The binder, a nanobody, covered a helical surface of a bacterial ABM domain-containing protein. The middle of this surface was largely nonpolar, made of a phenylalanine, a glycine, a leucine and two prolines. Asparagines and a glutamate lay toward one end, and acidic residues and an arginine toward the other.

Target sequence: MFVDLSFFELEEGMQPEFEQAFRVLIAAAREAEGCVSSELVRLDEAQRYVWVERWVSREAHNAFNERLFGELLPRLPDFERYARRLVERDGEGYVVI

Starting nanobody sequence: QVQLVESGGALVQPGGSLRLSCAASGFTSGILRERWYRQAPGKEREWVAGIYAANNATSYEDSVKGRFTISRDDARNTVYLQMNSLKPEDTAVYYCAKLVRLPGFRYKEYWGQGTQVTVSS

All structures and effects on binding described here came from computational prediction, with none measured at the bench. Residues are numbered sequentially along each chain, without an antibody numbering scheme.

In the starting design, CDR1 placed L32 against the target's F69, while R33 and R35 both formed salt bridges with target E80. In CDR2, Y52, N55, A57 and S59 lay along the target's L73, P74, P77 and E80. In CDR3, L99, R101, F105 and Y107 covered the target's N62, N65, E66 and F69. The framework also took part, with W47 resting on target E80 and R81 and binder D62 pairing with that arginine. Each variant was made from, and compared with, the best design so far, called the template.

The first variant combined T58I in CDR2 with G104M in CDR3 and was predicted to be severely damaging. In the template, T58 had only grazed the target's P77, and G104 the target's N62. The variant could not be placed on the target with confidence. Both edits added nonpolar bulk at the rim of the interface, but such faint contacts did not explain the result, and neither edit could be blamed separately.

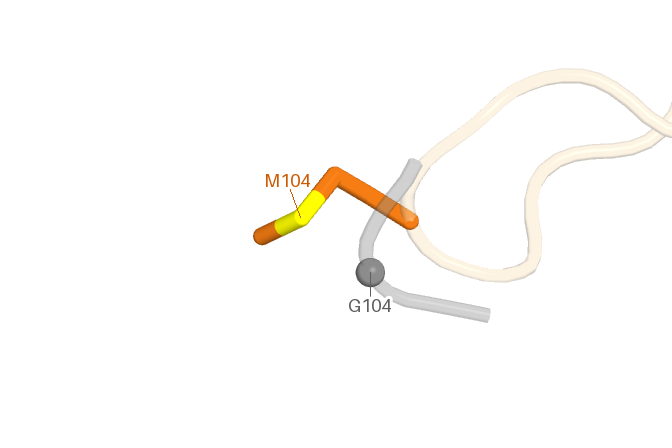
G104M in the binder, with the old side chain gray and the new one orange; target residues, blue in close-ups, are too distant to be drawn here. Only one of the repeated predictions is pictured each time, with dashes for its possible hydrogen bonds; the text follows the consensus of the predictions, so the two can differ.

With R33L in CDR1, the modelled interface improved. The arginine's salt bridge to target E80 gave way to leucine packing against the same residue, and binder Y52 gained a contact with target P77. Since binder R35 already paired with E80, a second positive charge may have been worth less than a nonpolar neighbour for the glutamate's carbon chain. R33L was carried forward.

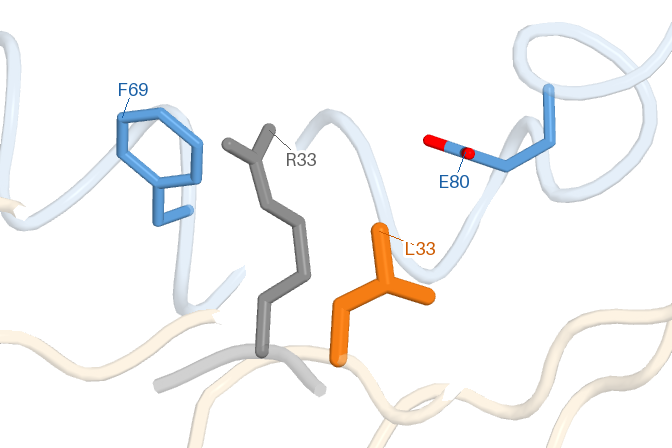
R33L beside the target's F69 and E80.

Pairing L32G in CDR1 with Y107W in CDR3 made the modelled interface deteriorate sharply. Both original residues had rested on the target's F69, and Y107 had also packed against and hydrogen-bonded to target N65. No reliable binding geometry emerged for the variant. Removing one side chain beside F69 while enlarging another may have spoiled the fit around that ring, although the two effects could not be separated.

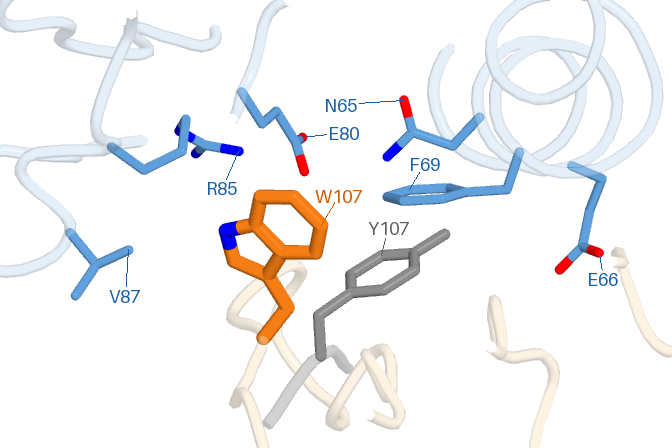
Y107W with target residues including N65, E66 and F69.

N55D, in CDR2, was predicted to be highly damaging. The asparagine had lain against the target's P74 and hydrogen-bonded to its backbone, whereas the aspartate variant had no trustworthy placement. The two side chains are almost identical in shape, but a proline's backbone offers only a carbonyl acceptor. Aspartate normally cannot donate to it, so the edit probably replaced a hydrogen bond with a repulsion between oxygens.

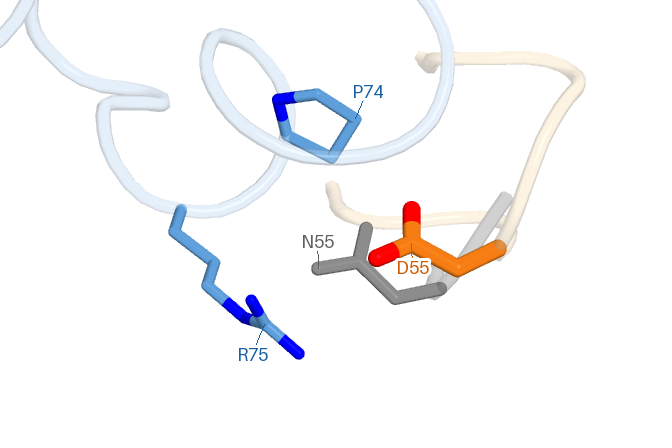
N55D near the target's P74 and R75.

The modelled interface deteriorated greatly with S59N, also in CDR2. Serine had sat against the target's P77, making a hydrogen bond to its backbone. With asparagine, the complex was too uncertain for contacts to be read. An amide can donate a hydrogen bond too, so the likelier difficulty was its greater length and bulk where the two chains came close.

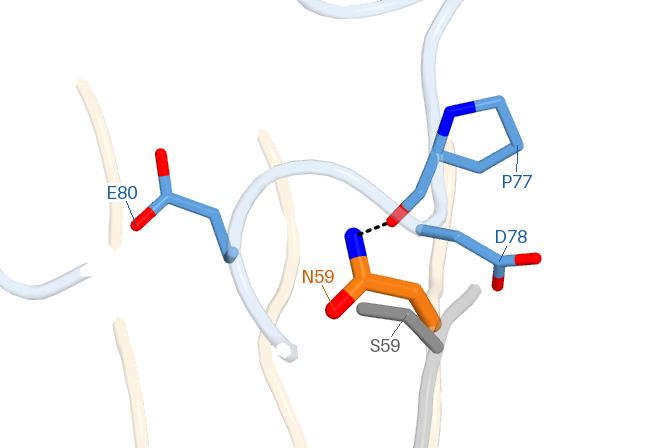
S59N with the target's P77, D78 and E80.

Y52F in CDR2 was predicted to be tolerated, with no clear gain or loss. Phenylalanine kept the tyrosine's packing on the target's L73, P74, P77 and E80, but lacked the hydroxyl that had hydrogen-bonded to E80. This suggested that the ring did most of the work at this position. The template kept its tyrosine.

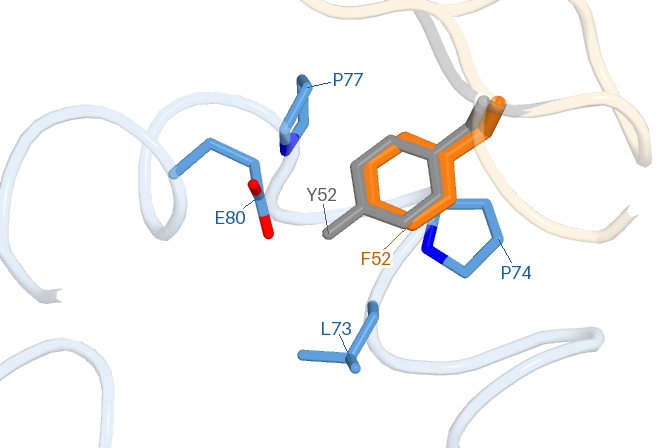
Y52F against the target's L73, P74, P77 and E80.

At the same position, Y52W was predicted to be advantageous. Tryptophan gave up both the hydrogen bond and the packing with target E80, but still covered the target's L73, P74 and P77 and now reached F69 as well. Its larger double ring probably suited the broad nonpolar middle of the site, shielding more of it from water. Y52W joined R33L in the template.

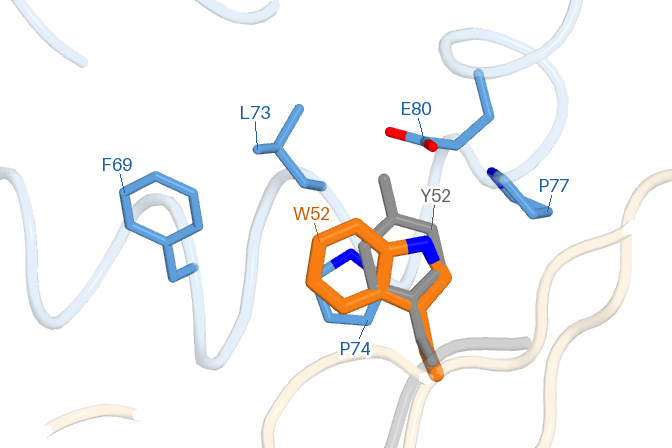
Y52W among the target's F69, L73, P74, P77 and E80.

S59R caused a steep deterioration of the modelled interface. In place of the serine's close packing and backbone hydrogen bond at target P77, there was no dependable arrangement of the two proteins. Arginine might have seemed a match for the target's nearby D78 and E80, but taken with S59N, the result suggested that small size mattered more here than complementary charge.

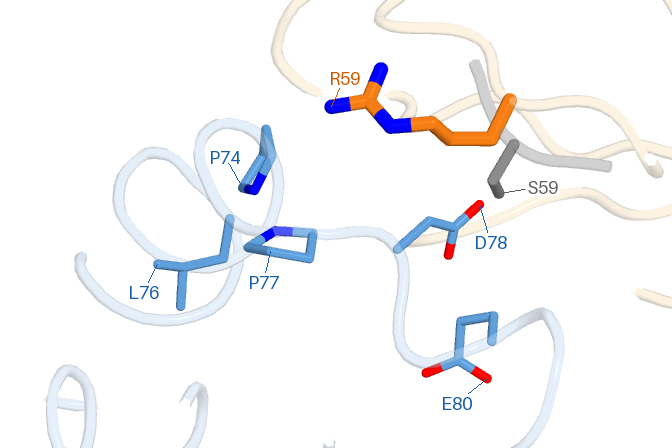
S59R with target residues including P77, D78 and E80.

F105G, in CDR3, left the modelled interface about as good as before. The phenylalanine had packed on the target's N62 and E66, while glycine only brushed N62, and binder Y107 lost a hydrogen bond it had been making to target E66. These contacts toward the polar end of the site apparently contributed little, or a more flexible loop made up for them. The edit was not carried forward.

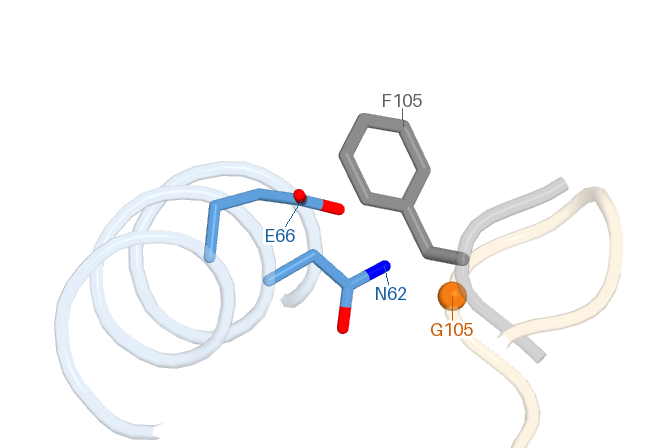
F105G beside the target's N62 and E66.

F105R was predicted to be damaging. Arginine kept the packing on target N62 but lost that on target E66, and formed no salt bridge with it. Lost packing alone did not explain the outcome, because glycine had given up more without penalty. A long, charged side chain may have carried a cost of its own in a loop that already held several positive residues.

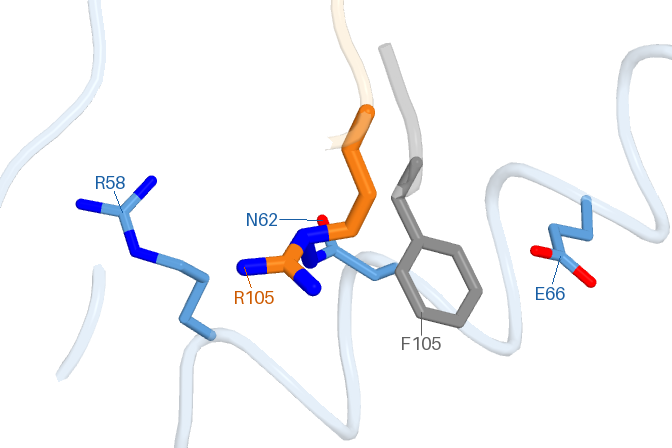
F105R with the target's R58, N62 and E66.

When R35H in CDR1 was combined with N55F in CDR2, the modelled interface deteriorated severely. R35 had supplied the remaining salt bridge to target E80, and N55 the hydrogen bond to the backbone of target P74. The variant found no convincing position on the target. Histidine is shorter than arginine and mostly uncharged, and phenylalanine's side chain cannot donate a hydrogen bond, so either edit or both could have been responsible.

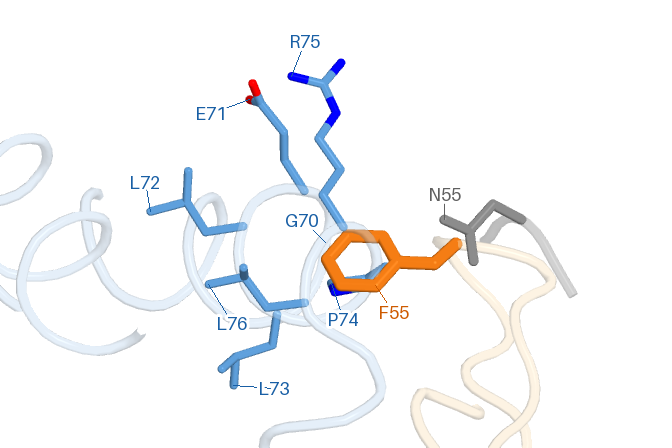
N55F, with the variant laid onto the template's pose, among target residues including G70, L73, P74 and R75.

Together, L32V in CDR1 and G104D in CDR3 were predicted to be advantageous. L32 had packed on target F69, yet neither new residue made a lasting contact with the target. The gains lay elsewhere: binder W52 added packing on target E80, binder A54 settled against target G70, and binder Y107 exchanged its hydrogen bond to target E66 for one to the backbone of target N65. The loops may have seated differently, though neither edit could be credited alone. Both entered the template.

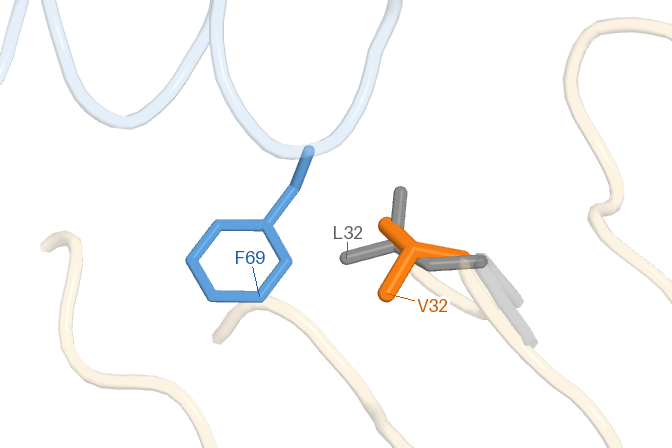
L32V near the target's F69.

The prediction for W52V was that it would be very damaging. Tryptophan had by now spanned the target's F69, L73, P74, P77 and E80, and with valine no well-defined complex was obtained. Valine is nonpolar but short and branched, and presumably could not cover a patch that a flat aromatic side chain had bridged.

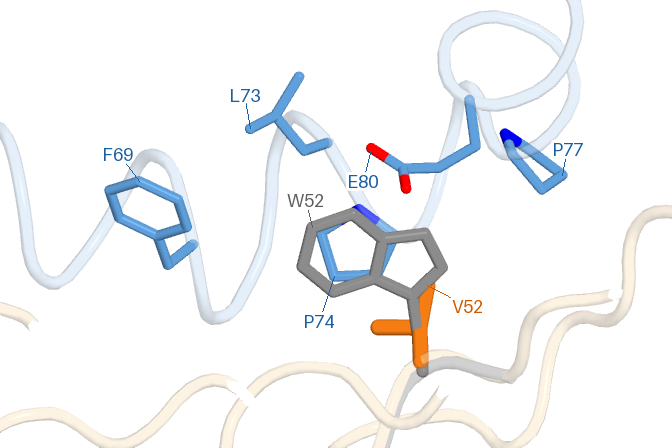
W52V, with the variant laid onto the template's pose, facing the target's F69, L73, P74, P77 and E80.

Y107M in CDR3 brought a large deterioration in the modelled interface. Methionine still touched the target's F69, and binder V32 gained a contact with that ring, but the tyrosine's hydrogen bond to the backbone of target N65 was gone. Nonpolar contact alone seemed insufficient here. A rigid ring tipped with a hydroxyl probably suited the boundary between the nonpolar and polar parts of the site.

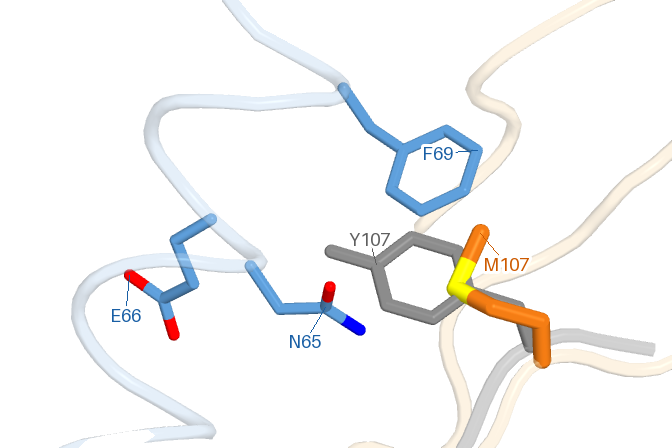
Y107M with the target's N65, E66 and F69.

Y107W, this time on its own, was predicted to be strongly damaging. Tryptophan packed on the target's N65 and F69 but did not reproduce the hydrogen bond to the N65 backbone, and binder W52 lost its contact with target E80. Keeping an aromatic side chain was therefore not enough. As with methionine, the likely deficit was a donor in the place where the tyrosine had held its hydroxyl.

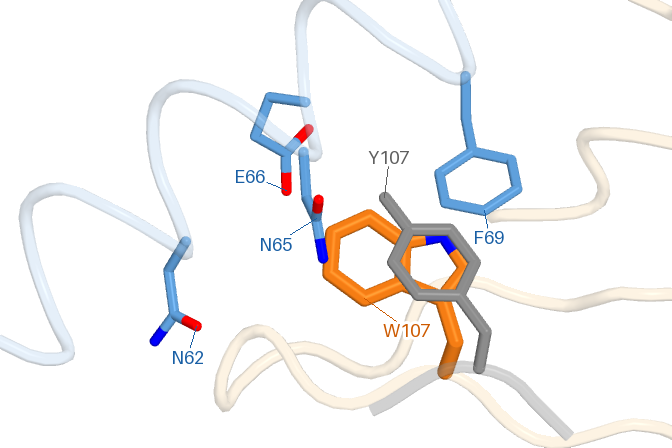
Y107W beside the target's N62, N65, E66 and F69.

With A54V in CDR2 and L99I in CDR3, the modelled interface deteriorated. Alanine had fitted against the target's G70 and P74, whereas valine met only P74, and isoleucine kept just a trace of the leucine's contact with target F69. Binder W52 also lost its packing on target P77 and E80, and binder N55 its packing on target P74. The bulkier valine may have pushed CDR2 outward, but its share could not be distinguished from that of L99I.

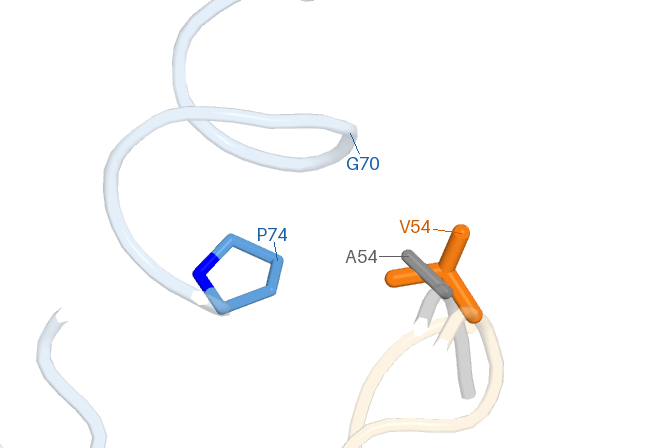
A54V next to the target's G70 and P74.

W52Y, which restored the starting residue, was predicted to be damaging. Tyrosine packed on the target's L73, P74, P77 and E80 and regained its hydrogen bond to E80, but did not reach target F69. A new contact between binder V32 and F69 did not make up the difference. This agreed with the earlier comparison in suggesting that the wider ring was worth more than the hydrogen bond.

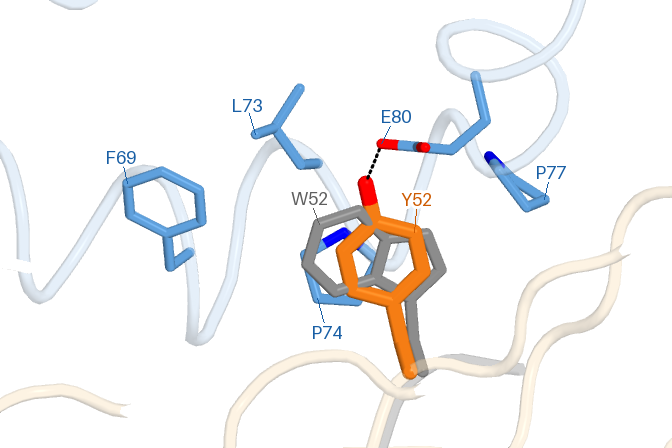
W52Y against the target's F69, L73, P74, P77 and E80.

Under W52P, the modelled interface deteriorated drastically. The tryptophan had stretched from target F69 to E80, while the proline variant could not be assigned a credible position. Proline offers little surface for covering that patch, and its constrained backbone may also have distorted CDR2.

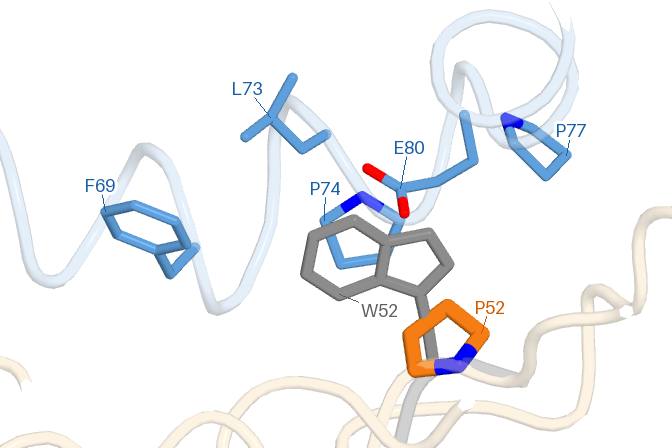
W52P, with the variant laid onto the template's pose, near the target's F69, L73, P74, P77 and E80.

N55G was predicted to be heavily damaging. The asparagine's packing and backbone hydrogen bond at target P74 disappeared, glycine made no persistent contact in their place, and binder W52 lost its hold on target P77. Because glycine adds neither charge nor bulk, the result suggested that the amide itself was useful, perhaps in fastening CDR2 over the prolines.

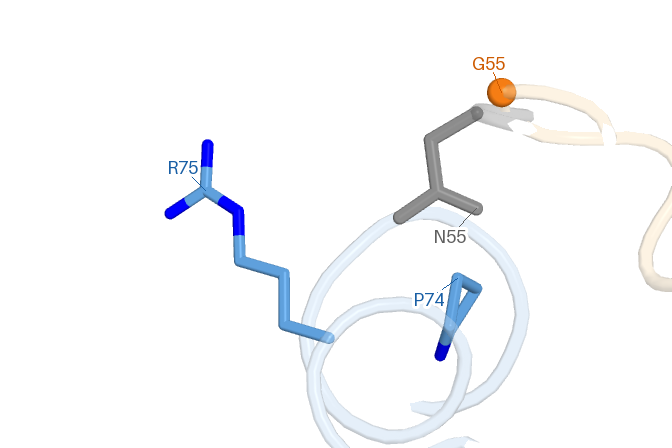
N55G beside the target's P74 and R75.

The best design overall carried L32V, R33L, Y52W and G104D. Its complex was modelled with confidence, and its predicted interface was far better than that of the starting nanobody.

Final nanobody sequence: QVQLVESGGALVQPGGSLRLSCAASGFTSGIVLERWYRQAPGKEREWVAGIWAANNATSYEDSVKGRFTISRDDARNTVYLQMNSLKPEDTAVYYCAKLVRLPDFRYKEYWGQGTQVTVSS

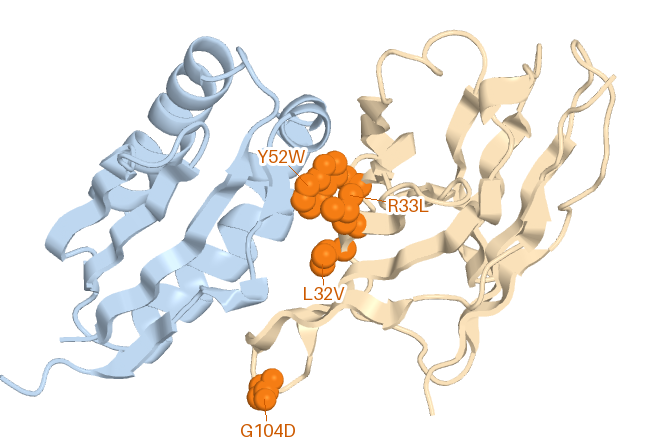
The whole final complex, with the target pale blue, the binder pale orange and the side chains that differ from the start shown as orange spheres.

On this target, the predictions favored a broad aromatic side chain at binder position 52, covering the target's F69, L73, P74 and P77. Tryptophan did best, tyrosine and phenylalanine were comparable with each other, and valine and proline fared far worse. Around that centre they favored precisely sized hydrogen-bond donors to the target's backbone: binder N55 for P74, binder S59 for P77 and binder Y107 for N65. Every replacement tried at those three positions was predicted to be severely damaging.

At the charged end, the preferred design met target E80 with leucine at binder position 33 and a salt bridge from R35, although R35 was never edited alone. The binder's V32 and D104 were favored as a pair, as was keeping A54 and L99, while its W47, A57, D62 and R101 made contacts that went untested. Binder position 105 could do without its ring. The predictions argued against arginine there, and more strongly against shrinking position 52 to a small nonaromatic residue, enlarging position 59, or giving up the amide at 55 or the tyrosine at 107.